Our target is ribosomal protein S15 from Archaea, a component of the small, 30S subunit of the ribosome. The site is a helical surface where lysines and an arginine lie among glutamines, aliphatic side chains and a tyrosine.

Here is the target sequence: MSTSEEKYEWINMDVEDIEDLVVDLKEEGYSTSEIGMVLRDKYAVPDVREVTGKKISQILTENDVDPKVPEDLRNLVIKAKKLREHQKENPNDKSSKRGLQITESKVHQLAKYYRDKGKIPEDWKYKPEEADLLISE

And here is the 94-residue minibinder we start from: SEEAEFRLMVVFQMLDLLQEYGDAEDLDDEIRQELIEDATDFGEEASLEELEEYMREVNAVSDLEERFRIFLRHLLRVARRMGRKTLFEGLRNQ

Folding the sequences together gives this model.
Amino acid sequence: MSTSEEKYEWINMDVEDIEDLVVDLKEEGYSTSEIGMVLRDKYAVPDVREVTGKKISQILTENDVDPKVPEDLRNLVIKAKKLREHQKENPNDKSSKRGLQITESKVHQLAKYYRDKGKIPEDWKYKPEEADLLISE
Amino acid sequence: SEEAEFRLMVVFQMLDLLQEYGDAEDLDDEIRQELIEDATDFGEEASLEELEEYMREVNAVSDLEERFRIFLRHLLRVARRMGRKTLFEGLRNQ
């Protein structure tokens, strides 16, 4: 029963279409578990892993939608977000501006290191407004 | 790789030193930004031997001003080798 062709011959979507749909659903706010149910119930894809060869989390990681970032990178991003919010409320605070400058430089360097090691997607970008998404996992 | 991890550690320590010294001496924002770029370039362009020499020298002293002089000497050597102009080559008592 390892051949997917006979088991899934009625599925109209190829692997790439399924992967794109996973990305679209995640960007609409669905959790990983909800994505699996939507694919099964609405699109007749019973098992994403058997059809694509990848877990939903792997598909999302490969497309930089909800990557699991290492804790030290996540902590730096959160620190940078806090400094940016403080800067908006206190625009003349040179100390926080200078701290943000250093912290963001560390984020870029650490992200480059993890990109090169394959721990985060190649197209991962620092998005301070989305720091909460990084800490959800 | 172990070398890449070491280079990252050196850059982070250099950025921390820059922040500490820059805050103590109230360094100008443009000089800080240039030194950030020079530190990241040092981490990428210096040989492993140069990185090890820097860490050995900077870790042997605790005085902030002496640590920053070591920081500048190593950064400037690599920057000059790379043909990079710097605004802080005459930096003294700032």

Every structure and binding outcome that follows is predicted, not measured.

The binder meets the site with two helices and the loop between them. Helix 1 lies against the target's L76, I102, K106, Q109, L110 and Y113, while the loop and helix 2 run along the target from K97 to K112. Each variant makes one substitution in the best design so far, which we call the parent.

## Variant 1: A4K

We begin with A4K in helix 1 of the binder, which weakens predicted binding to the target. The alanine rests against the target's Y113, and so does the lysine. Elsewhere, the backbone of binder L27 even gains a hydrogen bond to target R98, so the contacts don't explain the loss. Perhaps a positive charge is unwelcome beside so basic a site. We keep the alanine.

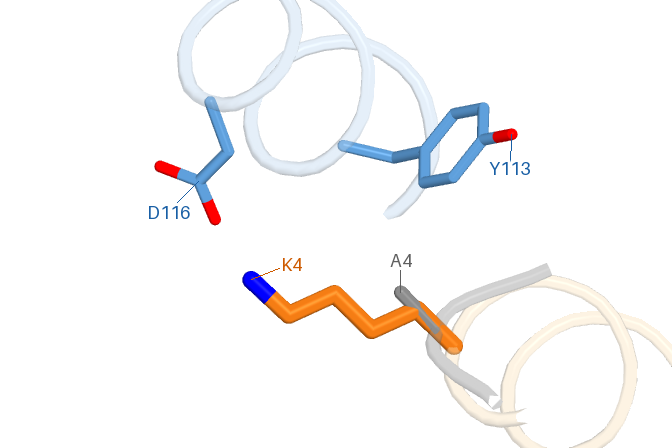
A4K beside target Y113 and D116, with the old side chain in gray, the new one in orange and target residues in blue. In every panel, a dashed line is a polar contact in that particular model; only those that persist from model to model count as bonds in the text.

## Variant 2: F12Y

The modelled interaction between the target and the F12Y variant suffers badly. In the parent, this helix 1 phenylalanine nestles against the target's L76 and K106. With tyrosine, the binder can no longer be placed reliably, so we have no new contacts to read. The only addition is a hydroxyl, and we can infer that this spot may lack the room or the hydrogen-bond partner it needs. F12 stays.

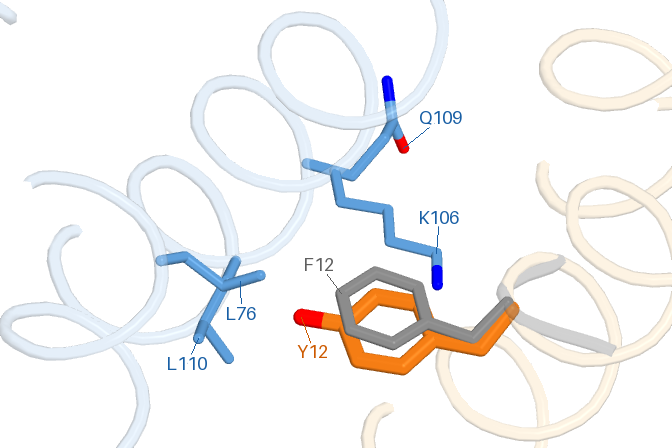
F12Y laid onto the parent's pose, with target L76, K106, Q109 and L110.

## Variant 3: D16Y

Introduced into helix 1, D16Y is a major setback for predicted binding. The aspartate forms a salt bridge with the target's K106, whereas the tyrosine variant settles into no trustworthy arrangement. A bulky ring is plausibly a poor replacement for a short polar group facing that lysine, though this variant alone cannot separate size from charge. The parent is unchanged.

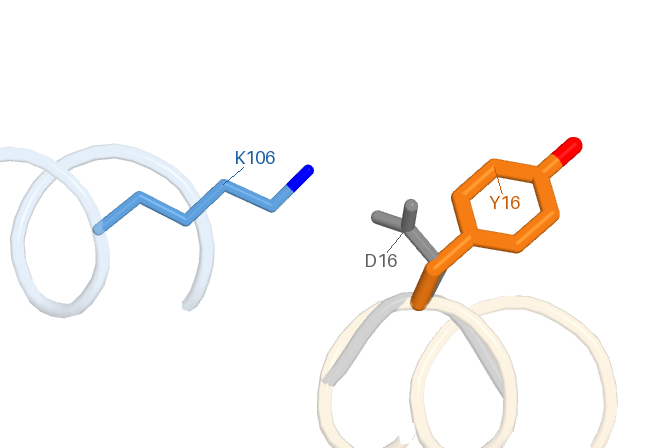
D16Y laid onto the parent's pose, next to target K106.

## Variant 4: F12L

For F12L, the model expects binding to fall sharply. Leucine still touches the target's K106 but no longer reaches L76, and nearby, binder L15 loses its contact with target I102. So being hydrophobic is not enough. Taken with the tyrosine result, this suggests that the position needs the reach and flat shape of an unadorned phenyl ring, and we keep it.

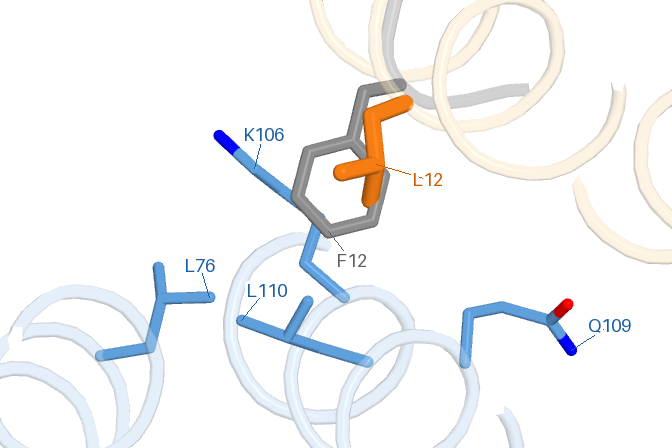
F12L among target L76, K106, Q109 and L110.

## Variant 5: I36V

Relative to the parent, I36V in helix 2 makes the computed interaction weaker. Isoleucine spans the target's Q101 and I102, while valine, one carbon smaller, holds on to Q101 only. The likely cost is the lost hydrophobic contact with I102, whose side chain is best covered by another nonpolar group. I36 stays.

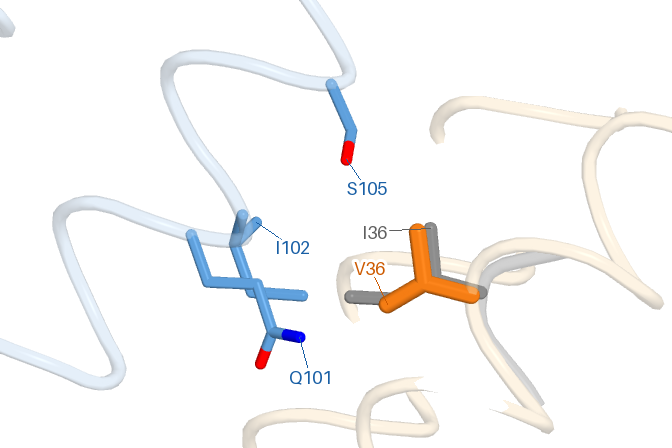
I36V with target Q101, I102 and S105.

## Variant 6: A4F

In silico, A4F should lower affinity for the target considerably. Like the alanine, the phenylalanine lies against target Y113, and its binder neighbor E5 gains a hydrogen bond to that tyrosine. Pairing aromatic rings sounds attractive, and nothing in these contacts accounts for the drop. A broad, rigid ring may be hard to accommodate at this end of helix 1. We still have the starting design as our parent.

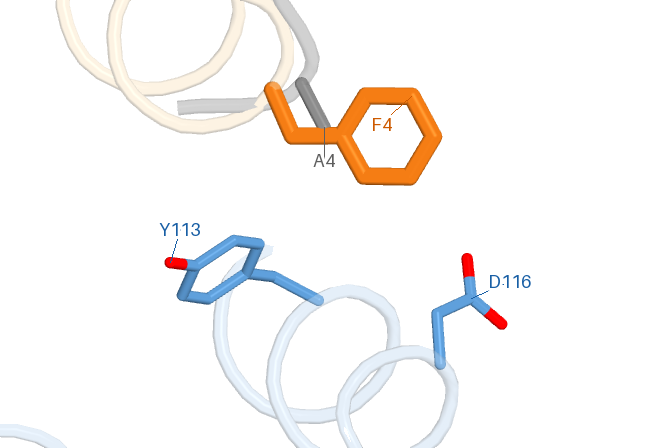
A4F near target Y113 and D116.

## Variant 7: T40I

T40I, in helix 2 of the binder, strengthens predicted binding. Both threonine and isoleucine lean on the target's Q109, so the partner is the same and the reason has to be inferred. Isoleucine has no hydroxyl to strip of water at the interface, and it is generally more comfortable in a helix than threonine. Either could help. We carry T40I forward in a new parent.

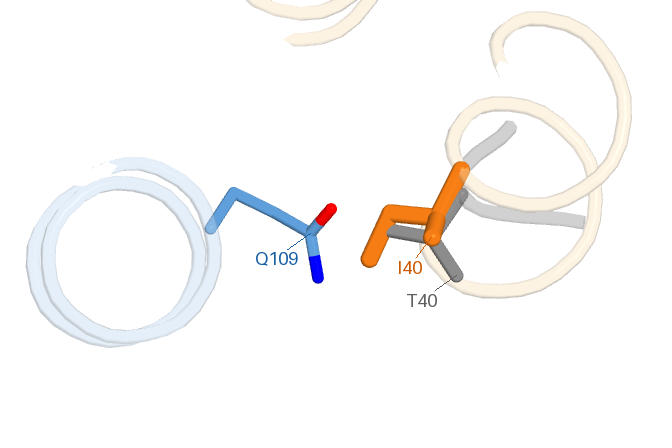
T40I against target Q109.

## Variant 8: D16E

The predicted interaction between the target and the D16E variant suffers greatly. The binder adopts a different pose: in place of the aspartate's salt bridge to target K106, the glutamate pairs with target K117 and both touches and hydrogen-bonds to Y113. Those contacts belong to a rearranged complex, so we shouldn't read them as additions to the old interface. With the charge conserved, the extra length is the likely problem. We keep D16.

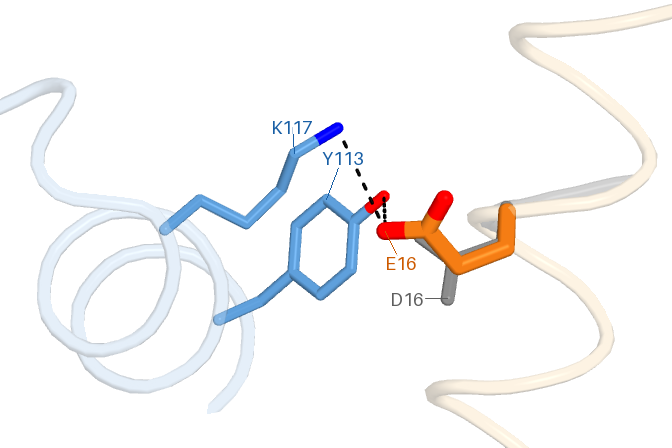
D16E with target Y113 and K117, the parent binder laid onto the new pose.

## Variant 9: R32I

Introduced into helix 2, R32I is an improvement for predicted binding. The binder's arginine lies against the target's R98, putting positive charges close together. Isoleucine keeps that contact without the repulsion and also reaches target Q101.

The effects spread. Binder L18 now meets target I102, the backbone of binder G22 hydrogen-bonds to target R98, and binder D23 hydrogen-bonds to target S95. In exchange, binder L8 leaves target L110, and binder D29 gives up its salt bridge to R98. Charge relief and better packing probably both contribute. The parent now carries T40I and R32I.

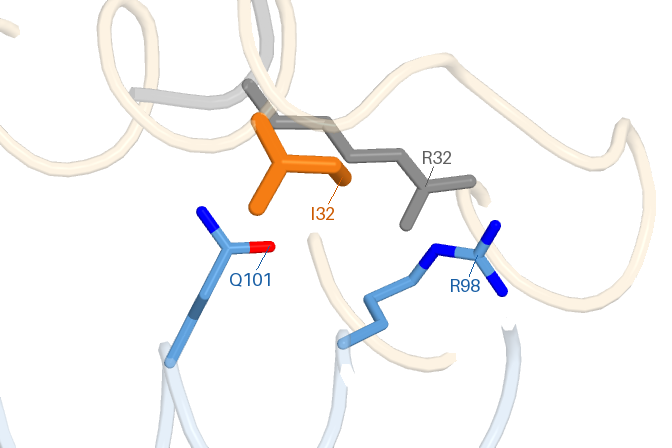
R32I with target R98 and Q101.

## Variant 10: D28L

For D28L, in the binder's loop, the model expects binding to hold. The aspartate only grazes the target's K94, and the leucine finds no lasting partner. Binder L8 regains target L110, to no evident benefit. This position seems too peripheral for a hydrophobic side chain to have anything to cover, and the substitution is not kept.

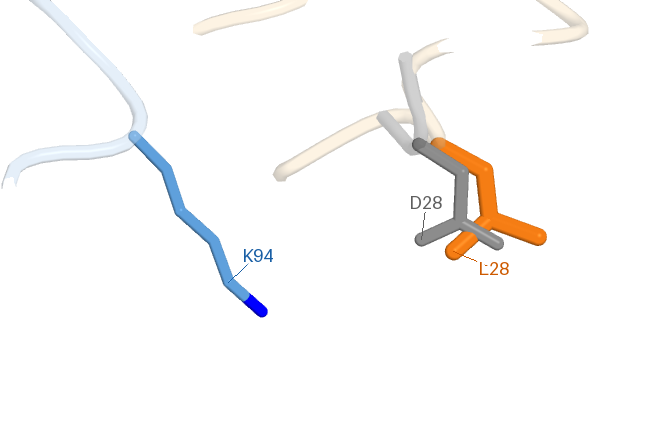
D28L near target K94.

## Variant 11: Q19L

Relative to the parent, Q19L in helix 1 makes the modelled interaction neither stronger nor weaker. Glutamine touches the target's I102, and leucine extends that contact to R98 and G99. A wider footprint, then, need not improve a design, and the contacts don't tell us why it gains nothing here. The parent keeps Q19.

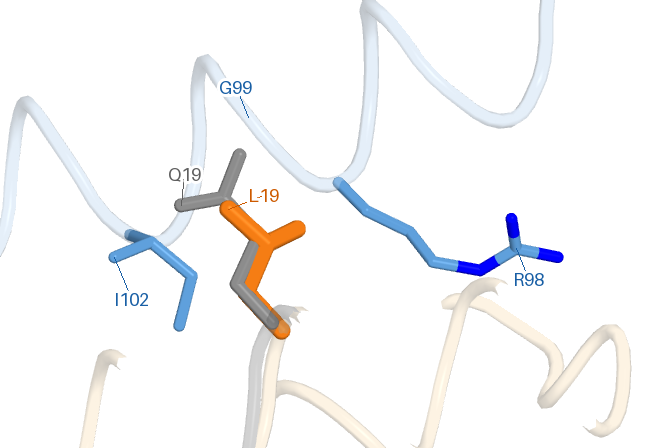
Q19L with target R98, G99 and I102.

## Variant 12: Q19Y

In silico, Q19Y should not appreciably alter affinity. Tyrosine retains the glutamine's contact with target I102, reaches R98 and G99 as leucine does, and adds a hydrogen bond to target S95. An amide, an aliphatic chain and an aromatic ring all fare alike, which suggests a roomy, tolerant position. Again Q19 stays.

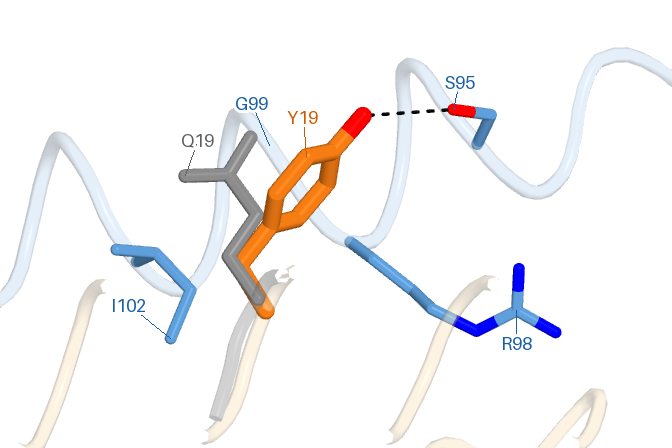
Q19Y with target S95, R98, G99 and I102.

## Variant 13: Q33N

Q33N, in helix 2 of the binder, leaves predicted binding about as it is. In the starting design this glutamine hydrogen-bonds to the target's Q101, but in the current parent it merely brushes that residue, as does the shorter asparagine. Binder L8 returns to target L110. There is apparently little to lose by shortening this side chain, and the parent stands.

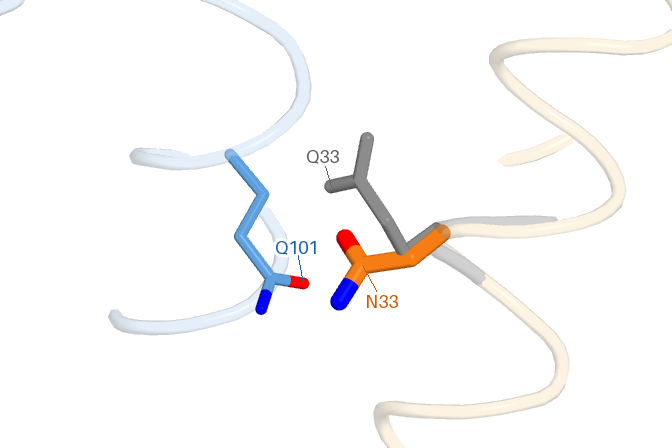
Q33N beside target Q101.

## Variant 14: I40A

The computed interaction between the target and the I40A variant is essentially unaffected. Alanine hardly reaches target Q109, where isoleucine sits, but binder V11 picks up contact with Q109 and binder L8 with target L110.

This refines our reading of T40I. Bulk seems unnecessary, at least with R32I present. Alanine and isoleucine both lack threonine's hydroxyl and both suit a helix better, which may be what counts, although the new contacts from helix 1 could also compensate. We retain I40.

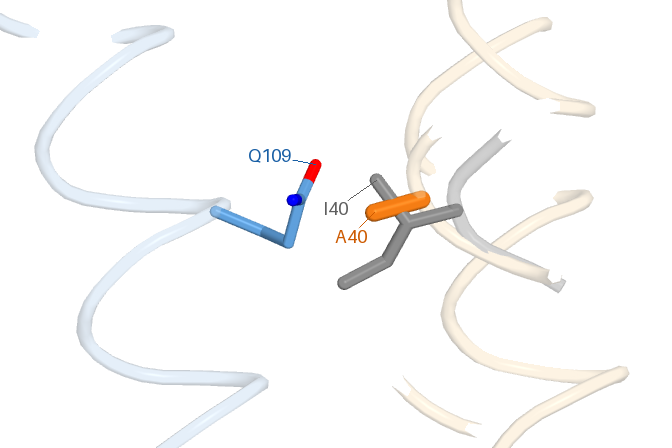
I40A next to target Q109.

## Variant 15: D29W

Introduced at the start of helix 2, D29W is a neutral change for predicted binding. The aspartate lies along the target's K97 and forms a salt bridge with it. Tryptophan gives up that charge pair but covers both K97 and Q101, and the backbone hydrogen bond to target Q101 survives. Added packing may offset the lost attraction, or neither may matter much. D29 stays.

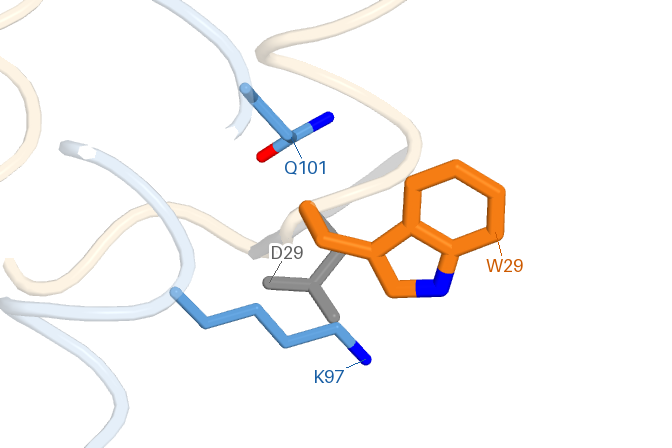
D29W with target K97 and Q101.

## Variant 16: D16N

For D16N, the model expects binding to stay about level. The salt bridge to the target's K106 becomes a hydrogen bond to the same lysine. Now compare the substitutions at this helix 1 position. Asparagine keeps the size, loses the charge and is tolerated, while the longer glutamate and the bulkier tyrosine both fare far worse. We can infer that a short polar partner for K106 matters more than a negative charge. The parent keeps its aspartate.

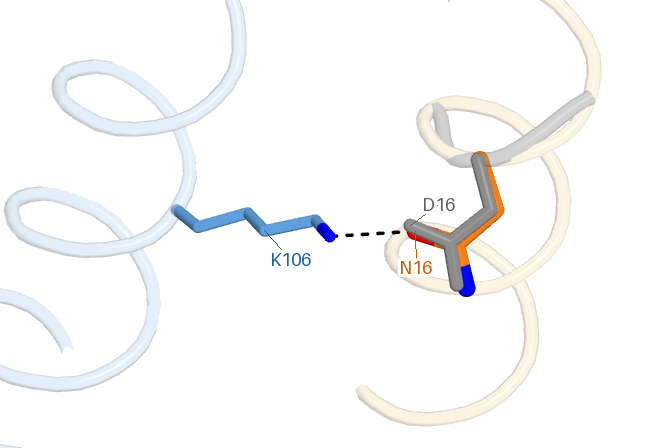
D16N facing target K106.

## Variant 17: A4M

Relative to the parent, A4M makes no clear difference to the predicted interaction. Methionine rests on target Y113 just as alanine does, and binder L8 recovers target L110. Size alone therefore seems not to explain the losses with lysine and phenylalanine. A flexible, uncharged chain may fit where a charge or a rigid ring does not, though those substitutions were made in an earlier parent. A4 stays.

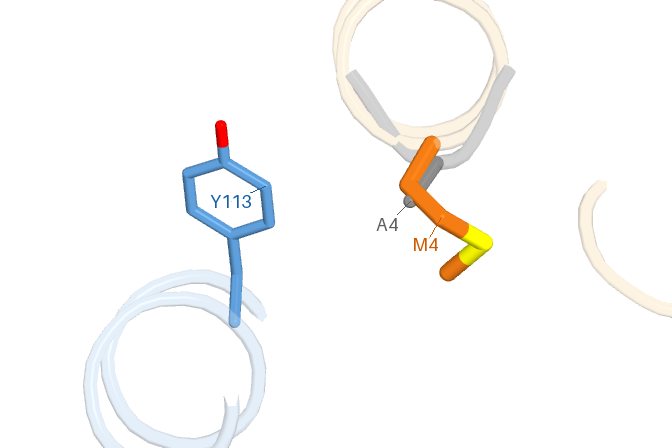
A4M against target Y113.

## The design and its interface

The best design overall carries T40I and R32I. It is predicted to bind far better than the starting design, and its interface is modelled with confidence.

Here is its sequence: SEEAEFRLMVVFQMLDLLQEYGDAEDLDDEIIQELIEDAIDFGEEASLEELEEYMREVNAVSDLEERFRIFLRHLLRVARRMGRKTLFEGLRNQ

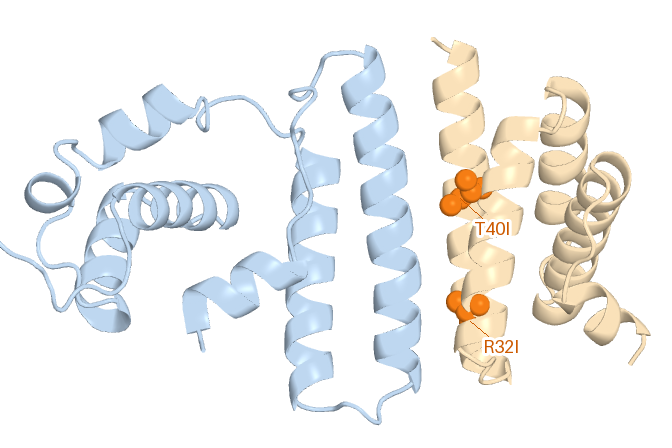
The whole final complex, with the target in pale blue, the binder in pale orange and the side chains changed by R32I and T40I as orange spheres.

So what does this target want? On binder helix 1, the predictions favor phenylalanine at 12, against target L76 and K106, and a short polar residue at 16, aspartate or asparagine, facing K106. Around them, binder L8, L15 and L18 supply nonpolar contacts from target Y113 to I102, and position 4 takes alanine or methionine.

On helix 2, they favor isoleucine at 36, long enough to reach target I102, an uncharged hydrophobic residue at 32 beside target R98, and isoleucine or alanine over threonine at 40. The binder's acidic D23, D26, D29 and E44 pair with the target's basic K94, K97, R98 and K112, although only D29 is tested, and its charge appears dispensable. Binder positions 19, 28 and 33 also accept the substitutions tried, without gain.

The predictions argue against a positive charge next to target R98 and, in the binder, against lysine or phenylalanine at 4, tyrosine or leucine at 12, a longer side chain at 16 and a shorter one at 36. Around the target's K106 especially, even a substitution that looks conservative can carry a large predicted cost.